# A nanobody against a cyanobacterial HAD-superfamily hydrolase

The surface covered by this nanobody combined a short strand, the loop leading into it and parts of the neighbouring helices. It offered exposed backbone, hydrophobic side chains and charges of both signs. The target was a HAD-superfamily hydrolase (subfamily IA, variant 1) from Cyanobacteriota.

Target sequence: MITIRCNQHLFRNIEAIIFDKDGTLADSEKFLRELAHKRARLIDANIPGTYEPLLMAFGVEQNYLNPTGLMAVGSNKENQIVAAGYIAETGKSWFEALEIASECFENAEKAFPTRGLTSPLFAGSLEVLEMLSKKGLKIAILSADTTQGVKDFVENHQLSPYIDFIMGVDGGLSKPDPRLYLQTCQQLGVNPLNTLMVGDSQGDIAMAKNAQAGGVIGICWKYPHATHLNTADVVISDLAQIKIA

Starting nanobody: EVQLVESGGRLVRTGGSLRLSCAASGYNFDFYGMGWFRQAPGKEREVVAAISKDGGETWYADSVKGRFTISRDNAKNTVYLQMNSLKPEDTAVYYCARIQKLRDPGPKLSEYWYWGQGTQVTVSS

Predicted starting complex, target first:
């Protein structure tokens, strides 16, 4: 167990750290905007008139991804369900709407490289993971992305030497459900009270606090005033601010 | 919860063959490399063989190369150790283990954090 220092804040008796992927380790904003546009275009090709309503629902504009919006913080399944709702409004049965959304989402994915090739690591991410792993901390990635997406990200960025466990959201549970955090801790074999969460969304913070985590670090690389993270124990703008005390 | 359960250990004669199985549960089996280890009475636990998460890479201790084969069936969450041309010095408790990290496994005991309870193999002359 070690003490982690984050600016003036100390987290004592820590044995593990859980990271979110998109917006935390991976600079994913451009990819997520482009994926949302592609999803909306493919659905609009099937159901004309759905493009702009879907982008609004996803929280996406031409050059802006709403950091609290559906595309930024929602799971693949949550995005599909919302898209299916817009399709069903046009007269499709619910089952048909779900199938159209699923097919369009799959086809949209084919237009992009696998995870990791679509989004670079934020500068310093690899170095922080290496430092923490070298100090004997257990490290997990817990993401709203699919588990396969997280696996591809880890492989394509060669993070496997540093990562003990990965989990995405493939159905059922989603952030902010604390059971995701608790399941991750169980898989790592660690106490939630001795584990930190690092994330860039309200869902990450709420998930960890509801699981009684040892601490929650909010990160916002691009926005100097991250009011959506104000319930975190500390907010940082660079992973390099995570240090061993 | 990670659980590893070995089976198949028994008494065999010198020159005989035996297959060990390890049923894994409680985690995404195909995300992690696996290993077989053994411990003879009065000796330290040693690596026997290791296999990557997709089965594409294997490692063997020099003492078992050409005689033992590690394999895995990711659809059945099972790792196997086929043991041929058994010798009395192969007598040991055999343990299935899972590595800590997502990387491919190597021969170092410290890389393996999750263990089964073991299965006894006895090779008689």

Every structure and outcome here reflects a computed view of the interface, and none was measured in a laboratory. Residues are numbered sequentially along each chain, without an antibody numbering scheme. Each design was made from, and compared with, the best one so far, called the template.

## Design 1: p.Arg103Tyr

Arg103, in the binder's CDR3, lay against target Ser160 and Pro161 and shared a backbone hydrogen bond with Ser160. Introducing p.Arg103Tyr decreased the predicted affinity for the target.

The variant could not be placed reliably, so its contacts were unknown. A rigid aromatic ring may have fitted this helical surface less easily than a flexible chain. Arg103 stayed.

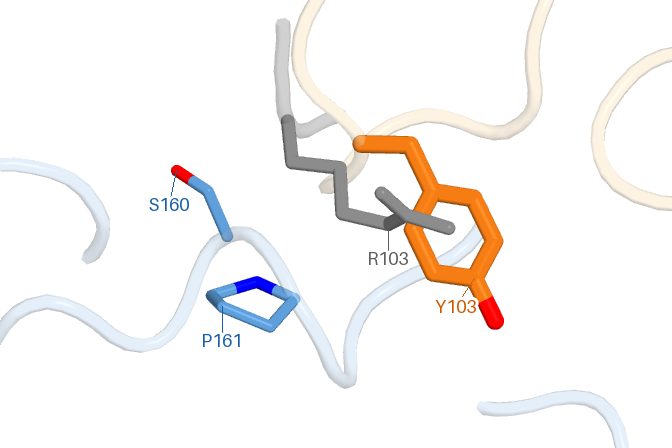
The p.Arg103Tyr variant laid onto the template's pose near target Ser160 and Pro161, with the old side chain gray, the new one orange and target residues blue. Throughout, dashed lines are the polar contacts of just the one model drawn; the text goes by what most predictions agree on, which may be fewer bonds.

## Design 2: p.Gly26Tyr

Gly26 in CDR1 hydrogen-bonded through its backbone to target Gln187. The computed effect of p.Gly26Tyr was favorable for binding, and this design became the template.

Tyr26 itself only grazed Gln187. However, binder Tyr27 now rested on target Phe165 and Met167, and binder Glu1 gained a backbone hydrogen bond with target Gln186. Binder Arg103 lost its bond to Ser160 and its contact with Pro161, and binder Tyr114 its bond to Gln187. Replacing a flexible glycine probably helped indirectly, by settling the loop so that Tyr27 could cover hydrophobic surface.

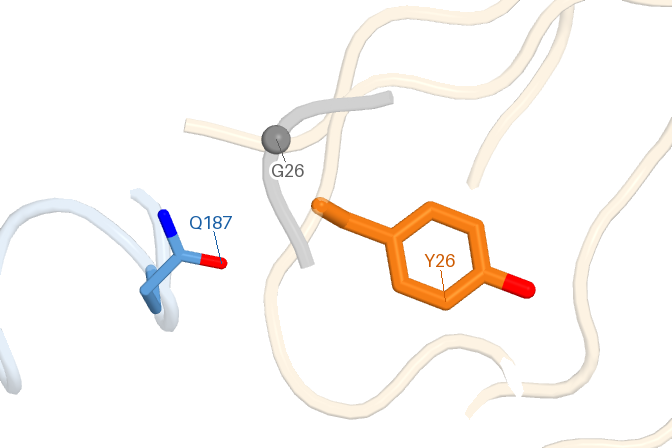
The p.Gly26Tyr swap beside target Gln187.

## Design 3: p.Phe31Asn

Phe31 in CDR1 sat against target Thr147, Lys151 and Ile166. In terms of predicted binding, p.Phe31Asn was a large step backward from the template.

No dependable arrangement of the complex emerged. The threonine methyl, the lysine's hydrocarbon stem and the isoleucine offered a nonpolar patch, which a small polar amide was presumably ill suited to cover.

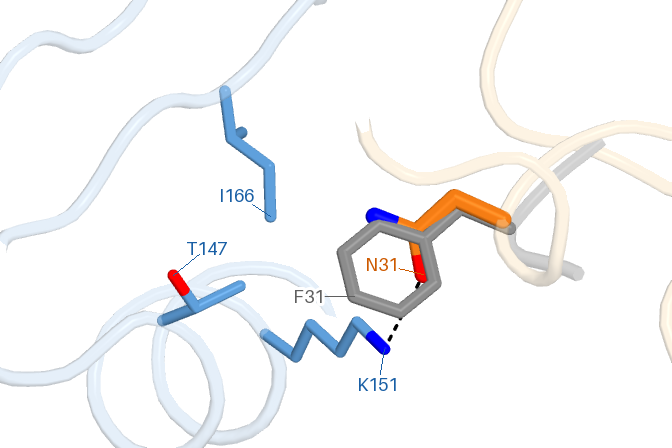
The p.Phe31Asn swap with target Thr147, Lys151 and Ile166.

## Design 4: p.Asn28Tyr and p.Tyr32Glu

These CDR1 residues both hydrogen-bonded to target backbone, Asn28 at Ile166 and Tyr32 at Asp164, against which the tyrosine also leaned. With p.Asn28Tyr and p.Tyr32Glu together, interaction with the target was predicted to be strongly disfavored.

The binder's position became uncertain. Glu32 may have been repelled by Asp164, and Tyr28 may have been too large to keep the asparagine's bond, but neither swap was tested alone. Both were dropped.

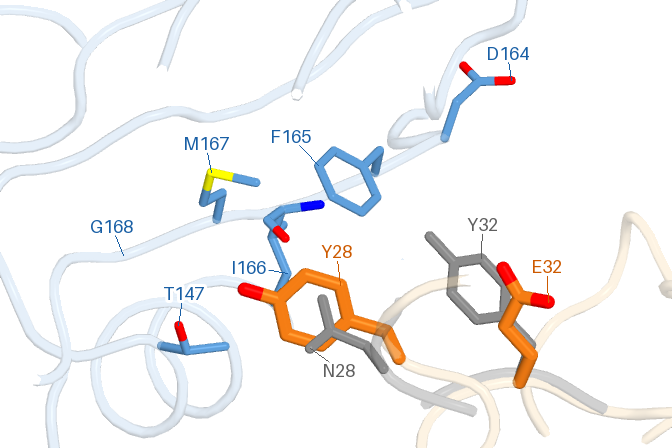
The p.Asn28Tyr and p.Tyr32Glu variant laid onto the template's pose near target Asp164, Phe165, Ile166 and Met167.

## Design 5: p.Gln100Arg

Gln100 in CDR3 touched target Asp164 and hydrogen-bonded to it. The modelled affinity with p.Gln100Arg was essentially unaltered, and the template stood.

Arg100 formed a salt bridge with Asp164 and reached the backbone of target Leu137, while binder Glu1 lost its bond to Gln186. Binder Lys101 already paired with Asp164, so another positive charge may have added little.

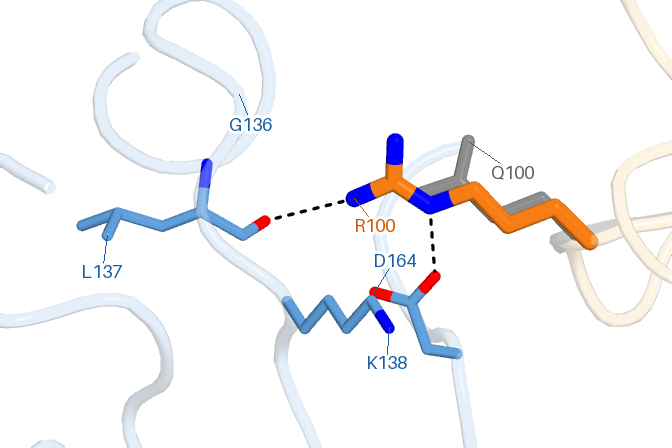
The p.Gln100Arg swap among target Gly136, Leu137, Lys138 and Asp164.

## Design 6: p.Lys101Asn and p.Trp113Glu

In CDR3, Lys101 lay along target Pro161, Tyr162 and Asp164, forming a salt bridge with the aspartate and hydrogen bonds to Ser133 and the Tyr162 backbone. Binder Trp113 rested on target Lys138. Introducing p.Lys101Asn and p.Trp113Glu increased the predicted affinity, and both were carried forward.

Glu113 formed a salt bridge with Lys138. The shorter Asn101 stayed against Pro161 and Asp164 and bonded to the Pro161 backbone. Binder Arg103 regained contact with Pro161, while Lys53 in CDR2 lost its salt bridge to target Glu155. The new charge pair, the compact amide or both could have produced the gain.

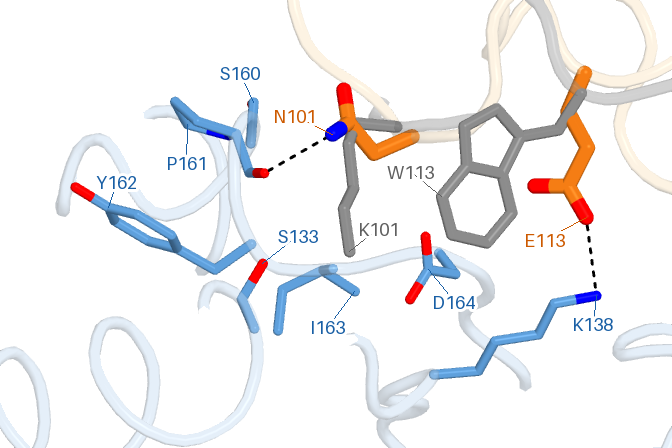
The p.Lys101Asn and p.Trp113Glu swaps with target Ser133, Lys138, Pro161, Tyr162 and Asp164.

## Design 7: p.Phe31Trp

Binder Phe31 still covered target Thr147, Lys151 and Ile166. The computed effect of p.Phe31Trp was unfavorable for binding.

Trp31 kept those partners and added target Phe165. Binder Lys53 recovered its salt bridge, and binder Tyr114 bonded to target Lys138. Within CDR1, however, Tyr27 lost its contact with Met167 and its bond to Gln187, and Asn28 its bond to Ile166. The larger ring seemed to dislodge its neighbours at a cost the new contacts did not repay.

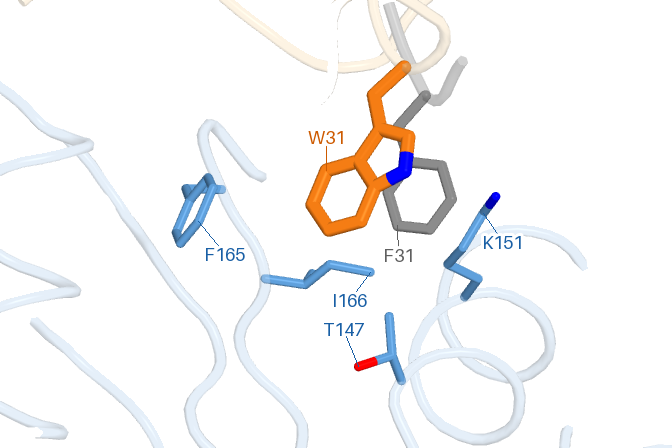
The p.Phe31Trp swap with target Thr147, Lys151, Phe165 and Ile166.

## Design 8: p.Asn101Ile

Binder Asn101 touched target Pro161 and Asp164 and hydrogen-bonded to the proline's backbone. For predicted binding, p.Asn101Ile was a major setback relative to the template.

The variant had no trustworthy placement. Unlike lysine or asparagine, isoleucine has no side-chain hydrogen-bond donor, and its branched hydrocarbon probably suited this oxygen-rich site poorly.

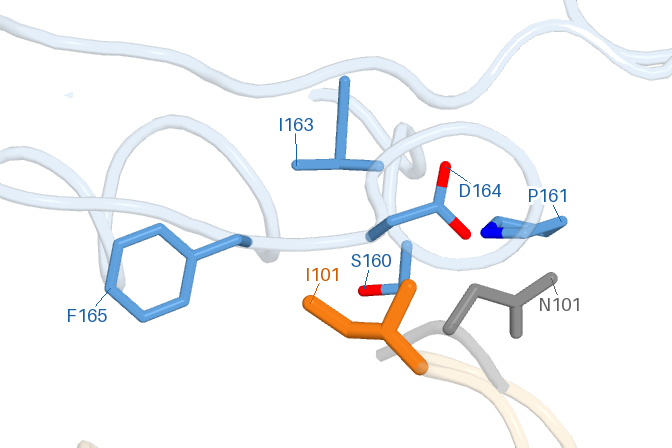
The p.Asn101Ile variant laid onto the template's pose near target Pro161, Ile163 and Asp164.

## Design 9: p.Gln100Arg

Binder Gln100, now accompanied by Asn101 and Glu113, hydrogen-bonded to target Asp164. With p.Gln100Arg in this setting, interaction with the target was predicted to be favored, and the design became the template.

Arg100 lay against Asp164 in a salt bridge and hydrogen-bonded to the backbone of target Gly136 and Leu137. The same swap had been neutral in design 5. The departure of Lys101 plausibly left Asp164 free for a new positive partner, although Glu113 may also have contributed. The value of a swap thus depended on its surroundings.

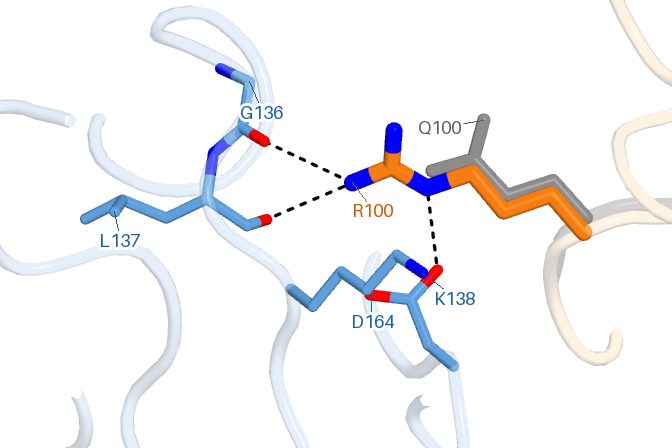
The p.Gln100Arg swap beside target Gly136, Leu137, Lys138 and Asp164.

## Design 10: p.Arg100His

Binder Arg100 linked target Asp164 with the backbone of Gly136 and Leu137. The modelled affinity with p.Arg100His was severely compromised.

His100 kept only a hydrogen bond to Asp164. Shorter and mostly uncharged at neutral pH, histidine apparently could neither replace the salt bridge nor reach the adjacent target loop.

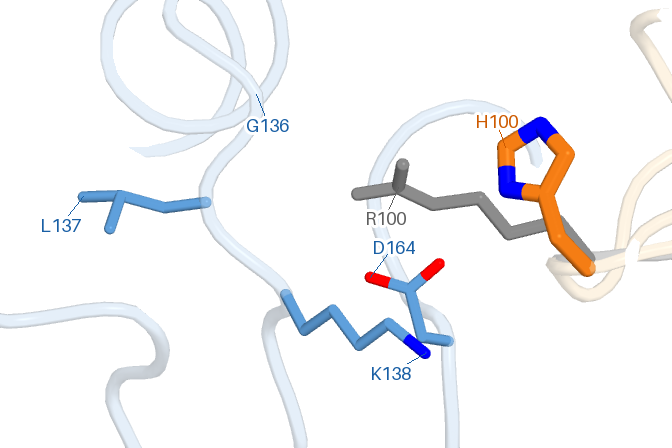
The p.Arg100His swap with target Gly136, Leu137, Lys138 and Asp164.

## Design 11: p.Arg103Ser

Binder Arg103 touched target Pro161 and shared a backbone hydrogen bond with Ser160. Introducing p.Arg103Ser left the predicted affinity about unchanged, and the template kept its arginine.

Ser103 made only glancing contact with Ser160 and Pro161, suggesting that the arginine's contacts contributed little. The position tolerated a small polar residue, whereas a bulky ring had fared worse on an earlier template.

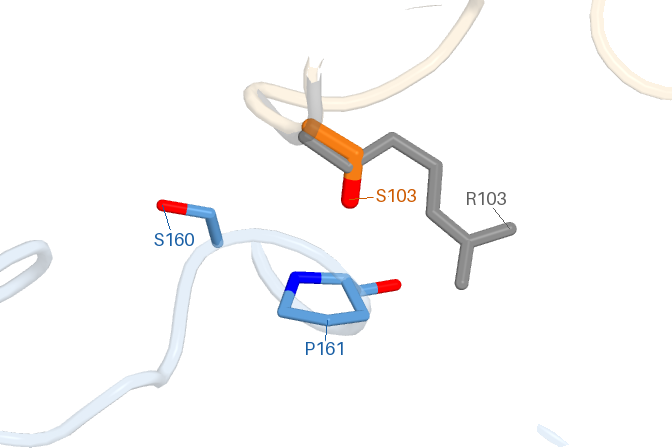
The p.Arg103Ser swap beside target Ser160 and Pro161.

## Design 12: p.Arg100Met

The charged tip of binder Arg100 engaged target Asp164 and the backbone of Gly136 and Leu137. The computed effect of p.Arg100Met was highly unfavorable for binding.

Met100 merely brushed Asp164. Methionine is long and flexible but lacks charge and side-chain donors, so the result pointed to the guanidinium group as the source of arginine's advantage.

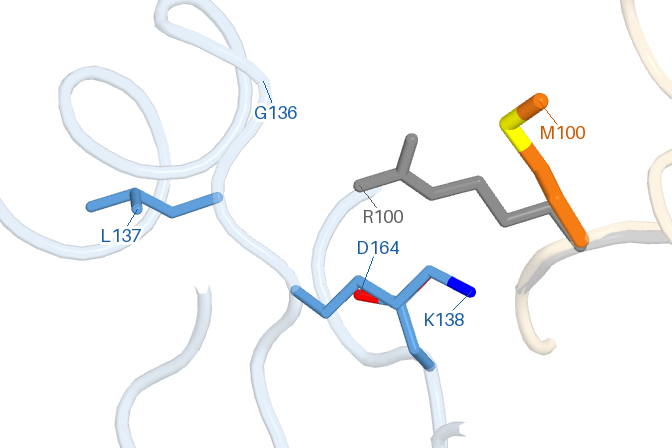
The p.Arg100Met swap with target Gly136, Leu137, Lys138 and Asp164.

## Design 13: p.Leu102Val and p.Arg103Ser

Leu102 in CDR3 nestled against target Ser160, Ile163 and Ile166, with backbone hydrogen bonds to Ser160 and Ile163. Its neighbour Arg103 bonded to Ser160 and touched Pro161. In predicted binding, p.Leu102Val with p.Arg103Ser was a step backward from the template.

Val102 retained the leucine's partners, while Ser103 scarcely reached Ser160. Binder Arg100 lost its bond to Gly136, and binder Asn101 exchanged packing against Asp164 for a hydrogen bond. Since p.Arg103Ser alone had been neutral, the shorter valine was the likelier cause, perhaps because it filled the site less well.

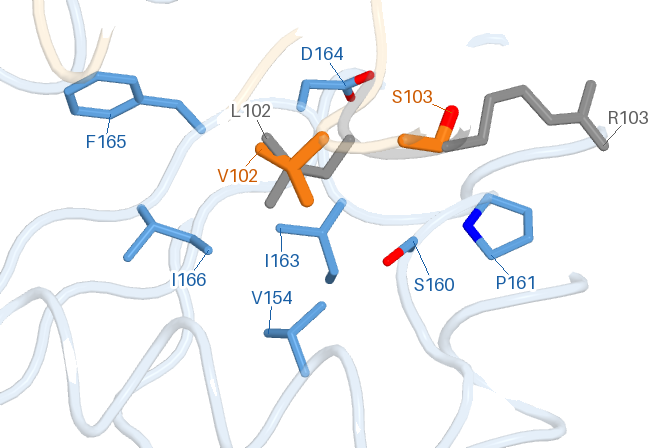
The p.Leu102Val and p.Arg103Ser swaps with target Ser160, Pro161, Ile163 and Ile166.

## Design 14: p.Tyr32His

Tyr32 in CDR1 hydrogen-bonded to the backbone of target Asp164. Under p.Tyr32His, interaction with the target was expected to be disfavored.

His32 preserved that bond, but binder Leu102 lost contact with target Ile166. The contacts at position 32 did not explain the result, though the smaller ring may have shifted the nearby packing.

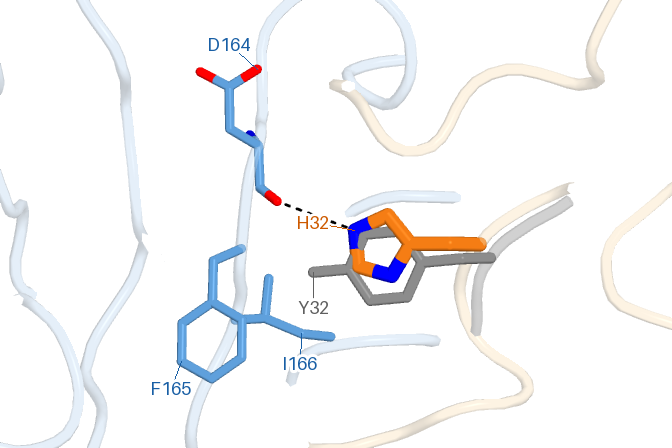
The p.Tyr32His swap beside target Asp164, Phe165 and Ile166.

## Design 15: p.Leu102Gly

Binder Leu102 held target Ser160 and Ile163 through backbone bonds and pressed against both, as well as Ile166. The modelled affinity with p.Leu102Gly was greatly reduced.

No convincing complex was obtained. Glycine could in principle make the same backbone bonds, but removing the side chain probably both uncovered the isoleucines and loosened CDR3.

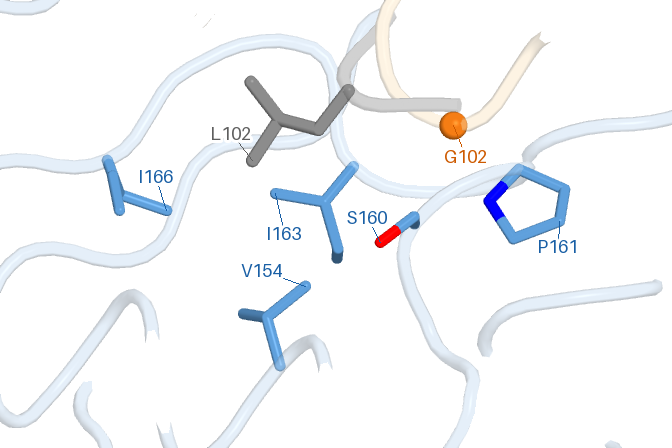
The p.Leu102Gly variant laid onto the template's pose near target Val154, Ser160, Ile163 and Ile166.

## Design 16: p.Phe31Leu

The ring of binder Phe31 spanned target Thr147, Lys151 and Ile166. Introducing p.Phe31Leu lowered the predicted affinity.

Leu31 touched Lys151 and Ile166 but missed Thr147, and binder Leu102 lost contact with Ile166. Taken with the asparagine and tryptophan variants, this suggested that the patch selected for size and shape as well as hydrophobicity.

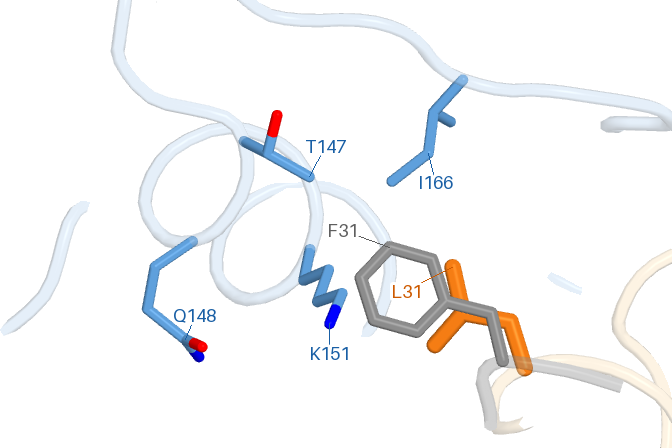
The p.Phe31Leu swap with target Thr147, Gln148, Lys151 and Ile166.

## What the target wanted from a binder

Design 9 ranked highest overall, with predicted binding far better than the start and a confidently modelled interface. It carried p.Gly26Tyr, p.Gln100Arg, p.Lys101Asn and p.Trp113Glu.

Final nanobody: EVQLVESGGRLVRTGGSLRLSCAASYYNFDFYGMGWFRQAPGKEREVVAAISKDGGETWYADSVKGRFTISRDNAKNTVYLQMNSLKPEDTAVYYCARIRNLRDPGPKLSEYEYWGQGTQVTVSS

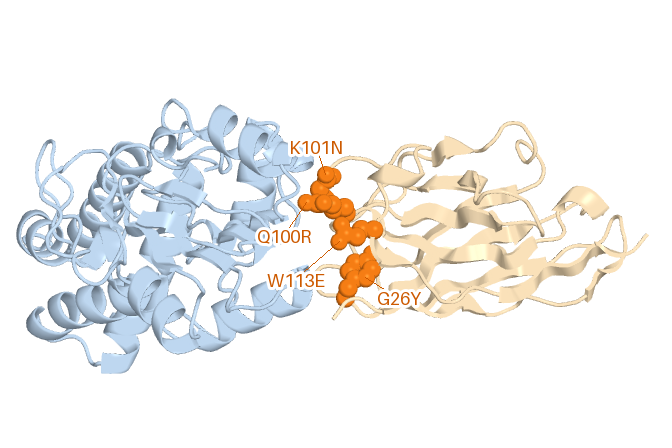
The whole final complex, with the target pale blue, the binder pale orange and side chains that differ from the start as orange spheres.

The predictions favored closely fitted hydrophobic residues around target Ile166, namely phenylalanine at binder position 31 and leucine at 102. Nearby, binder Tyr27 covered target Phe165 and Met167 once tyrosine replaced glycine at 26, while binder Asn28 and Tyr32 bonded to exposed target backbone.

Around target Asp164 and Lys138, they favored arginine at binder position 100 in combination with asparagine at 101 and glutamate at 113, the last two assessed only as a pair when introduced. Position 103 accepted either arginine or serine.

The predictions argued against asparagine, leucine or tryptophan at 31, histidine at 32, histidine or methionine at 100, isoleucine at 101, a shortened side chain at 102, tyrosine at 103, and Tyr28 combined with Glu32. Additional contacts did not by themselves improve computed binding, which appeared to depend on how well each side chain suited both the target and its own neighbours.